The target is riboflavin kinase from the Parcubacteria group.

Target sequence: MHKIVKGVVQKGKGYAGTLGFPTVNIPLADDISGIFAARVTVKEGEAPYMAAVFADPKRKILEAHILDFEDDLVGQEIGIELFEKIRETEKFESEDDLRAAIAEDIKKVRRKL

Starting antibody Fv, with heavy chain (HC) and light chain (LC) each numbered sequentially: VH: QVQLQESGPGLVAPSQSLSITCTVSGFLLTRHRLNWVRQPPGKGLEWLGMIRSNGKTNYNSALKSRLSISKDNSKSQVFLKMNSLHTDDTARYYCARRNEGGPDYWGQGTTLTVSS VL: DIVLTQSPASLSASVGETVTITCRASGNIDGKIAWYQQKQGKSPQLLVYYGKILMDGVPSRFSGSGSGTQYSLKINSLQPEDFGSYYCQHYDNKKWTFGGGTKLEIK

In silico complex, binder last:
Amino acid sequence: MHKIVKGVVQKGKGYAGTLGFPTVNIPLADDISGIFAARVTVKEGEAPYMAAVFADPKRKILEAHILDFEDDLVGQEIGIELFEKIRETEKFESEDDLRAAIAEDIKKVRRKL
Amino acid sequence: QVQLQESGPGLVAPSQSLSITCTVSGFLLTRHRLNWVRQPPGKGLEWLGMIRSNGKTNYNSALKSRLSISKDNSKSQVFLKMNSLHTDDTARYYCARRNEGGPDYWGQGTTLTVSS
Amino acid sequence: DIVLTQSPASLSASVGETVTITCRASGNIDGKIAWYQQKQGKSPQLLVYYGKILMDGVPSRFSGSGSGTQYSLKINSLQPEDFGSYYCQHYDNKKWTFGGGTKLEIK
Repeated sequence: MHKIVKGVVQKGKGYAGTLGFPTVNIPLADDISGIFAARVTVKEGEAPYMAAVFADPKRKILEAHILDFEDDLVGQEIGIELFEKIRETEKFESEDDLRAAIAEDIKKVRRKL
Repeated sequence: QVQLQESGPGLVAPSQSLSITCTVSGFLLTRHRLNWVRQPPGKGLEWLGMIRSNGKTNYNSALKSRLSISKDNSKSQVFLKMNSLHTDDTARYYCARRNEGGPDYWGQGTTLTVSS
Repeated sequence: DIVLTQSPASLSASVGETVTITCRASGNIDGKIAWYQQKQGKSPQLLVYYGKILMDGVPSRFSGSGSGTQYSLKINSLQPEDFGSYYCQHYDNKKWTFGGGTKLEIK
């Protein structure tokens, strides 16, 4: 069962952005948590992009790293369709381990095409 | 399926200009950036530059004054132009596309020989 | 601008040996490094993504490691098909940067 969240992209890097994985961030009202494979609709009528999404109910944010994407979307409304949970959030002993986990998530998202 | 193919003149005299075309299929140039890389015979890979989905470009700073990258989105073509050729520009020229989380896509390359 | 110093420039080893190729960055690259294999006459093939993530179809005898400015590609139990050239690459939003390459010859 797919979950669609719409929202306006917020200013700022988000958590994954500070680790070197640029994200678009939208408000999350639900109590969803985890790392998801997702589709992001930037413009209606165009094919969606694939994304790795971190759903963080504590910060009330969805952080989406859109694969192969480079445009600035701050202030624009987008739709994020979460279609598969890849994993639960985890604690990592170092930032390097966390970056590697995010990179592995991205590889798993690419496989869903 | 994604494919890239380079085509160019093969042989050019020194001081003249080079134009190489990368023809792509299986994706839109409006959604992906494209990179140019060259490799002189027996030597390593040298990045030349890129053109972004929005048409903005970045170049290797050592070559910037001689390079121009452009594209025609409707023809699915990217163009590499290089002026003031010297024999050191003899190389195989590749176009390549990153595929985040998956394998890159590279053309087979086209050889340019710069010889008097 | 990041500069990559790759070593060794050439390396000879026998089938079954283990080899390590290193890549030193002039500044912190936070794991944004790829490793490529190139067979003679062929286009480069991506082996390792983001420092240590093997691409699908790459044998498990290949491994990437490192952090900060120091990175390595290790090949365990070399096979005849492993000979060729290897390149490290740093990538970011503005440019690609390649190491100088390592030519691996199998004895």

All structures and effects of sequence changes here are inferred from computational predictions, not measured.

Q: What happens to predicted affinity when HC H32->Y and LC K52->R are introduced?

A: Predicted affinity rises, and this mutant becomes the running best. In CDR-L2, K52 only grazes target D97 and A100, whereas arginine forms a salt bridge with D97 and rests against A100. In CDR-H1, tyrosine leans on target D68 just as histidine does. The salt bridge is a plausible cause, but neither change is tested alone.

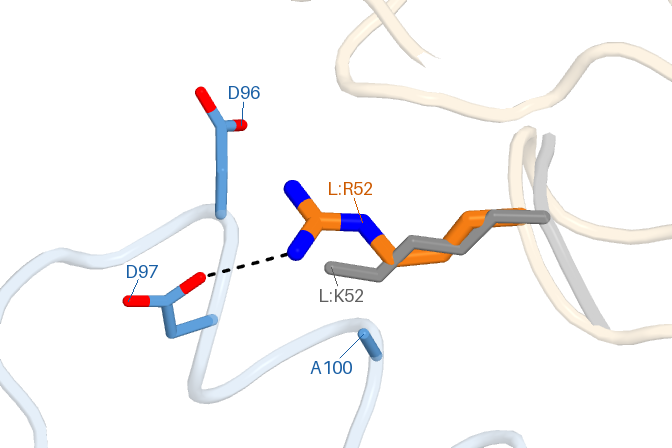
LC K52->R is shown near target D96, D97 and A100, with the old side chain gray, the new one orange and target residues blue. In every panel, a dashed line is a polar contact in that particular model; some don't hold up in repeat predictions, and the text doesn't count them.

Q: Does LC G31->I make the modelled binder stickier?

A: Yes, it is predicted to be stickier, and the change joins the running best. Glycine at this CDR-L1 position makes no steady contact. Isoleucine nestles against target D96, R99 and A100, probably filling empty space along their helix.

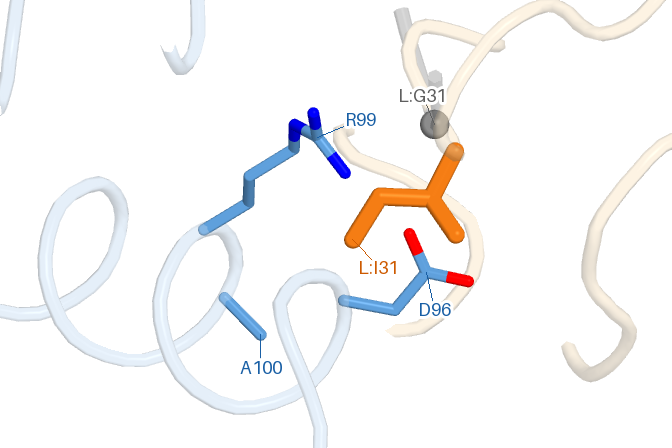
LC G31->I is shown with target D96, R99 and A100.

Q: Is HC R31->D predicted to be a gain-of-affinity substitution?

A: No, it reduces predicted affinity and is dropped. This CDR-H1 arginine hydrogen-bonds to the backbone of target A47 and to target Y49, which it also lies against. Aspartate, short and unable to donate such bonds, merely brushes target D68. HC N99 also loses its hydrogen bond to target R110.

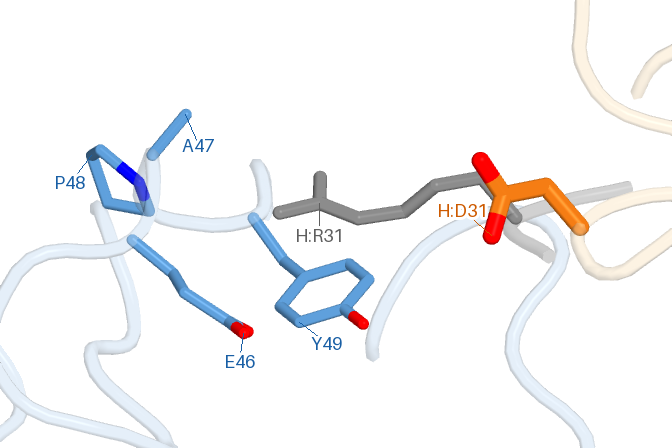
HC R31->D is shown with target E46, A47, P48 and Y49.

Q: Does the LC D30->E mutant gain or lose predicted affinity compared with the running best?

A: Neither; predicted affinity is about the same, and D30 stays. Either acid in this CDR-L1 position forms a salt bridge with target R99. Glutamate avoids aspartate's closeness to the like-charged target D96, with no evident benefit.

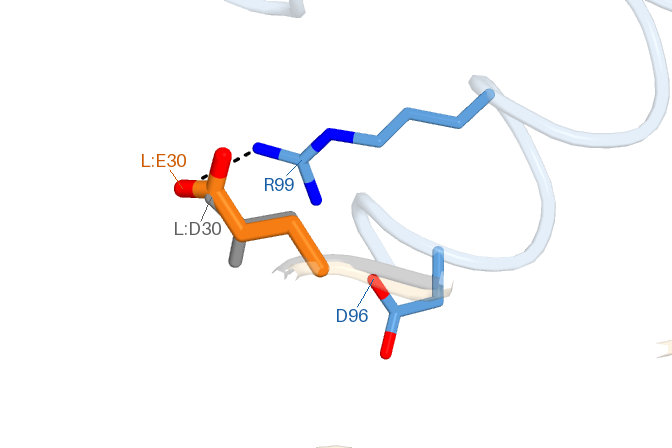
LC D30->E is shown with target D96 and R99.

Q: Is predicted binding impaired by LC I31->L?

A: Yes, it is impaired in the model, so isoleucine stays. Leucine touches target D96 but loses R99 and A100, and nearby CDR-L2 contacts shift. The two side chains are isomers, which suggests that shape matters here beyond hydrophobicity.

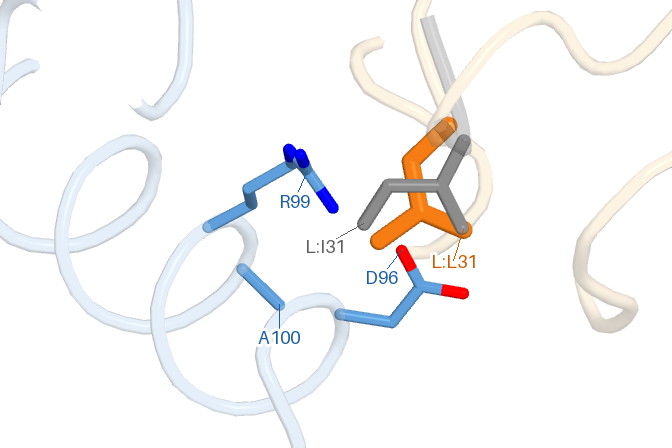
LC I31->L is shown with target D96, R99 and A100.

Q: Do LC Y49->D and LC D56->E disrupt the modelled association with the target?

A: Yes, predicted association weakens, and neither is kept. Framework Y49 skims target A103 and K107, while aspartate makes no steady contact. In CDR-L2, D56 forms salt bridges with target K107 and R111, but glutamate retains only R111. HC E100 also loses the bonds from its backbone to target D68 and R110, although other HC bonds form. Either change could be responsible.

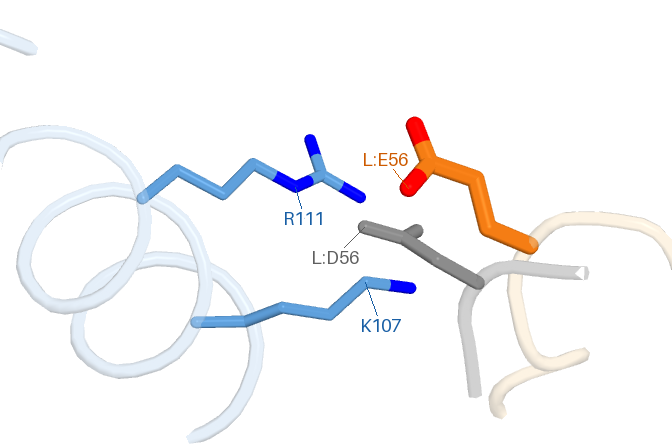
LC D56->E is shown with target K107 and R111.

Q: What happens to predicted affinity with HC R33->N and HC R52->Y?

A: Predicted affinity falls sharply, and the pair is discarded. These arginines, in CDR-H1 and CDR-H2, both contact target E70, R33 through a salt bridge. Their neutral replacements meet target D68 instead, asparagine by a hydrogen bond and tyrosine by packing. Leaving E70 without its positive partners probably contributes.

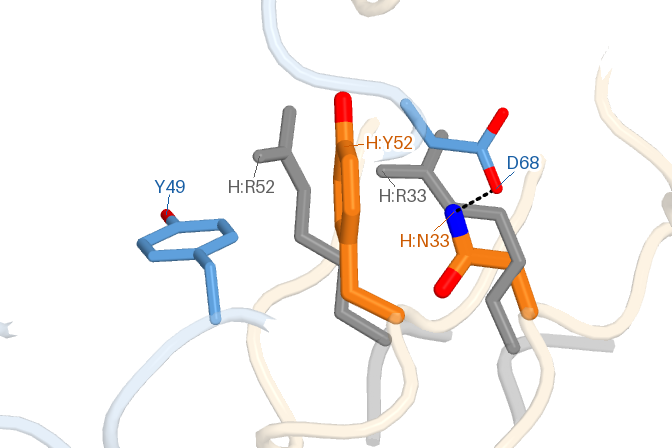
HC R33->N and HC R52->Y are shown with target Y49 and D68, the old binder laid onto the new pose.

Q: Do HC Y32->L and LC I53->F make the modelled binder stickier?

A: No, it is predicted to be far less sticky, and both are dropped. In the running best, HC Y32 leans on target D68, and LC I53 in CDR-L2 fits against target A100, A103 and E104. The mutant cannot be placed reliably on the target, so contacts cannot explain the loss.

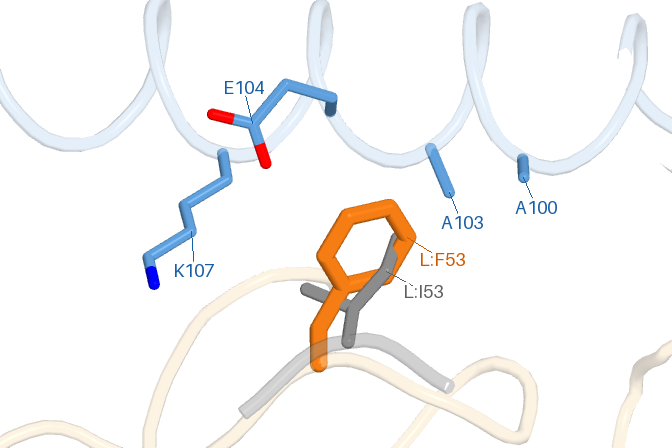
LC I53->F is shown with target A100, A103, E104 and K107.

Q: Are HC R33->K and HC N99->I together predicted to bring a gain of affinity?

A: No, predicted affinity is essentially unchanged, and neither is adopted. Lysine preserves the salt bridge with target E70, and HC R52 adds its own. In CDR-H3, isoleucine trades asparagine's hydrogen bond to target R110 for packing against D68 and R110. Positive charge may suffice at HC 33, though the changes could offset each other.

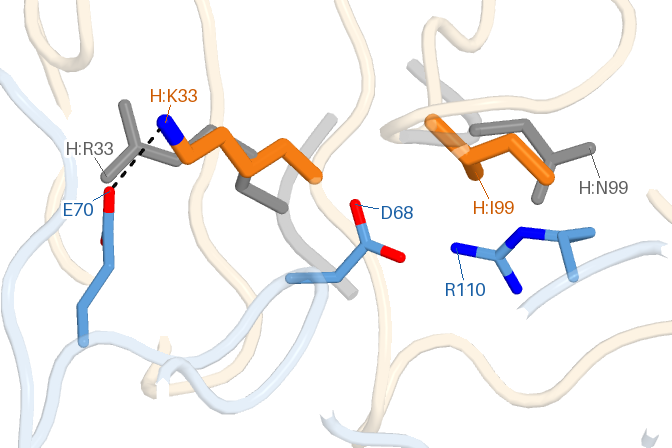
HC N99->I and HC R33->K are shown with target D68, E70 and R110.

Q: Does the LC Y49->Q mutant gain or lose predicted affinity compared with the running best?

A: It loses predicted affinity, so tyrosine stays. Tyrosine only grazes target A103 and K107, and glutamine only K107, yet HC E100 loses its hydrogen bonds with target D68. The framework ring may help indirectly by supporting CDR-H3, which would also fit the earlier aspartate mutant.

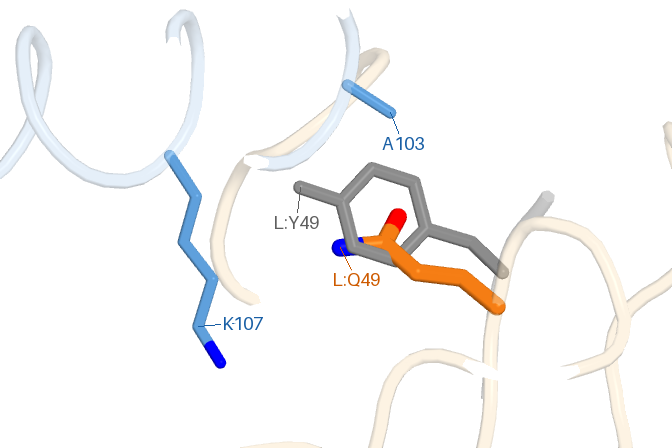
LC Y49->Q is shown with target A103 and K107.

Q: Is predicted binding impaired by HC R31->W?

A: Yes, it is severely impaired in the model, and arginine stays. Tryptophan makes only glancing contact with target Y49, and the hydrogen bonds to A47 and Y49 disappear. A rigid ring apparently cannot replace arginine's flexible reach and polar tip.

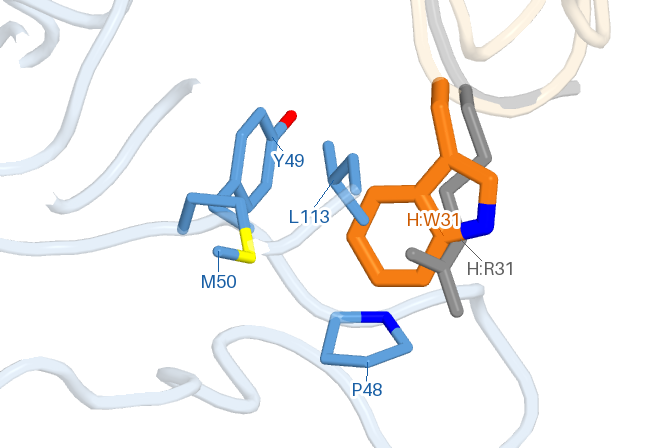
HC R31->W is shown with target P48, Y49, M50 and L113, the old binder laid onto the new pose.

Q: Do HC G102->I and LC Y49->Q disrupt the modelled association?

A: Yes, predicted association is badly disrupted, and both are discarded. G102 in CDR-H3 lightly touches target R110. Neither replacement makes steady target contact, and HC E100 loses its backbone bond to R110. The loss exceeds that for LC Y49->Q alone, suggesting that the loop benefits from glycine's small size or flexibility.

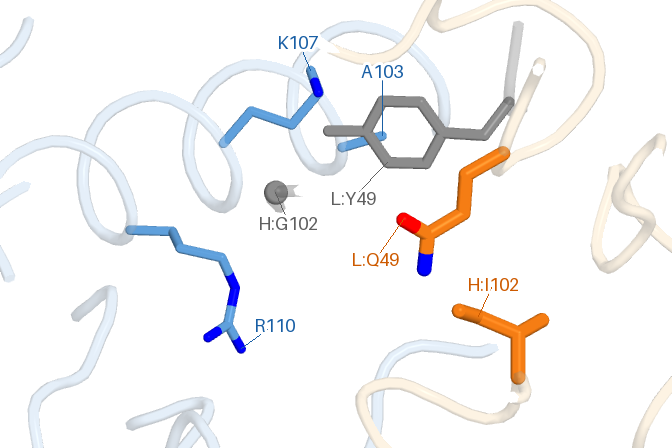
LC Y49->Q and HC G102->I are shown with target A103, K107 and R110.

Q: What happens to predicted affinity with HC S53->P and LC I31->P?

A: Predicted affinity falls, and neither is kept. Proline at HC 53, in CDR-H2, loses serine's faint contact with target E70 and D71. Proline at LC 31 leaves the helix for target G20 and F21, LC R52 loses its salt bridge with target D97, and LC K32 now pairs with target E70. The binder appears to settle in a different, less favorable pose.

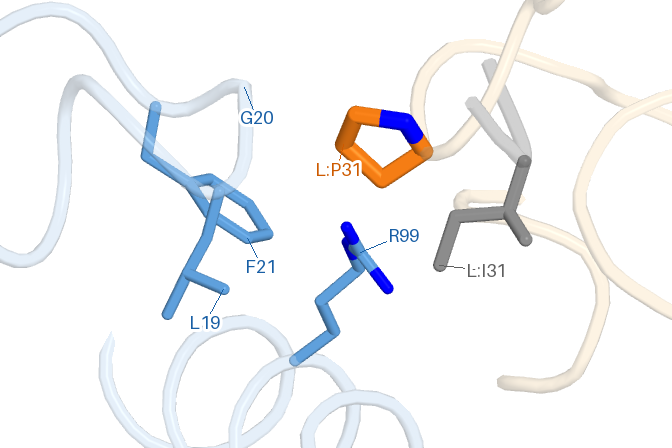
LC I31->P is shown with target L19, G20, F21 and R99, the old binder laid onto the new pose.

Q: Does HC E100->M make the modelled binder stickier?

A: No, it is predicted to be much less sticky, so glutamate stays. This CDR-H3 residue hydrogen-bonds with target H65, D68 and R110 and sits against H65, L67 and I106. Methionine keeps I106 and the backbone bond to R110 and reaches target F21, but loses the rest. HC N99 also lets go of R110. The polar bonds seem to outweigh any repulsion from D68.

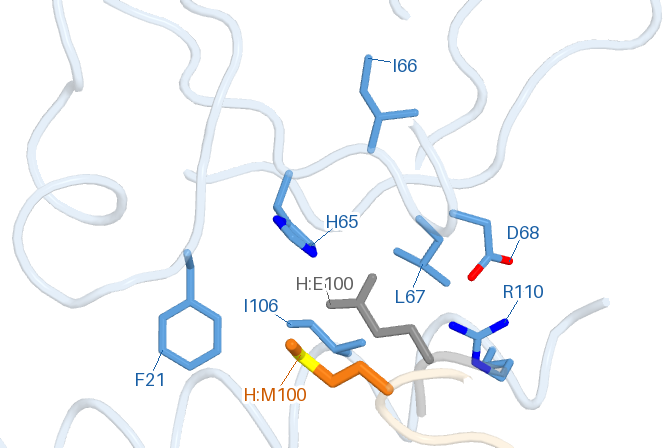
HC E100->M is shown with target F21, H65, I66, L67, D68, I106 and R110.

Q: Are HC R31->Y and HC R98->I together predicted to bring a gain of affinity?

A: No, they greatly reduce predicted affinity and are dropped. Tyrosine rests against target A47 without arginine's hydrogen bonds. In CDR-H3, isoleucine loses R98's slight contact with target D68. HC Y32 and N99 also lose hold of target D68 and R110, respectively. This fits the other losses at HC 31, though R98->I may contribute.

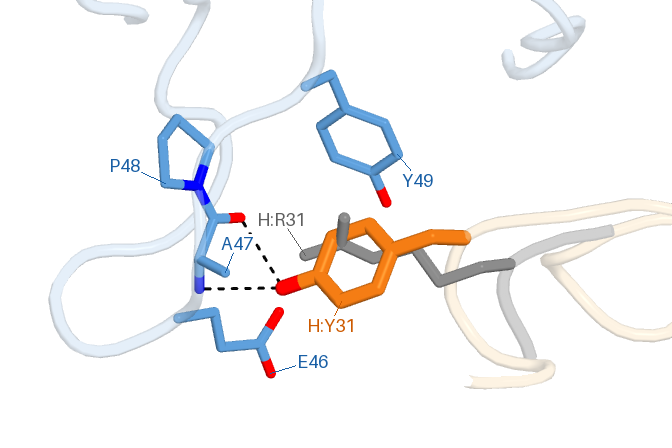
HC R31->Y is shown with target E46, A47, P48 and Y49.

Q: Does the HC R52->K mutant gain or lose predicted affinity compared with the running best?

A: Neither; predicted affinity is roughly conserved, and arginine stays. Lysine touches target E70 more lightly, while the backbone of HC S53 gains a hydrogen bond to it, which may compensate.

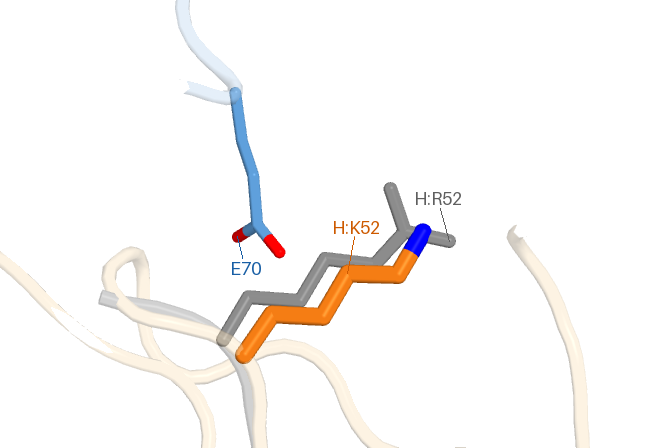
HC R52->K is shown with target E70.

The best design overall carries HC H32->Y, LC K52->R and LC G31->I. It is predicted to bind better than the start, with a confidently modelled interface.

Final sequence: VH: QVQLQESGPGLVAPSQSLSITCTVSGFLLTRYRLNWVRQPPGKGLEWLGMIRSNGKTNYNSALKSRLSISKDNSKSQVFLKMNSLHTDDTARYYCARRNEGGPDYWGQGTTLTVSS VL: DIVLTQSPASLSASVGETVTITCRASGNIDIKIAWYQQKQGKSPQLLVYYGRILMDGVPSRFSGSGSGTQYSLKINSLQPEDFGSYYCQHYDNKKWTFGGGTKLEIK

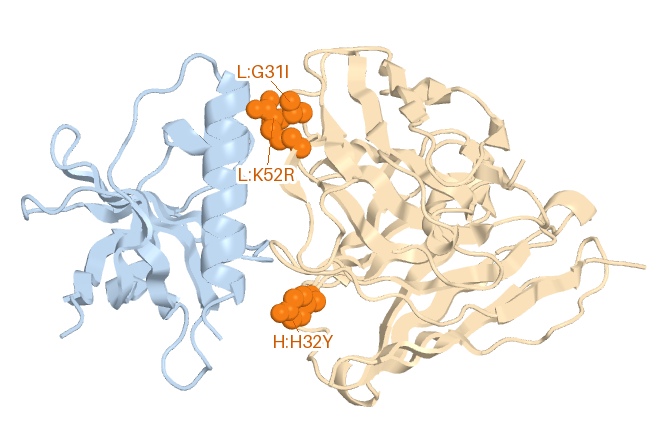
The final complex is shown with the target pale blue, the binder pale orange and side chains that differ from the start as orange spheres.

Against this target, the predictions favor glutamate at HC 100 to bond with target H65, arginine at HC 31 for target A47 and Y49, and positive side chains at HC 33 and 52 near target E70. Along the target's helix, they favor isoleucine at LC 31 and support complementary charges: an acid at LC 30 for R99, arginine at LC 52 for D97, and aspartate at LC 56 for K107 and R111.

They disfavor replacing the polar anchors at HC 31 and 100 with aromatic or hydrophobic residues, reversing the charge at HC 31, and altering the shape of LC 31. LC Y49 and probably HC G102 are also best retained, although they hardly touch the target.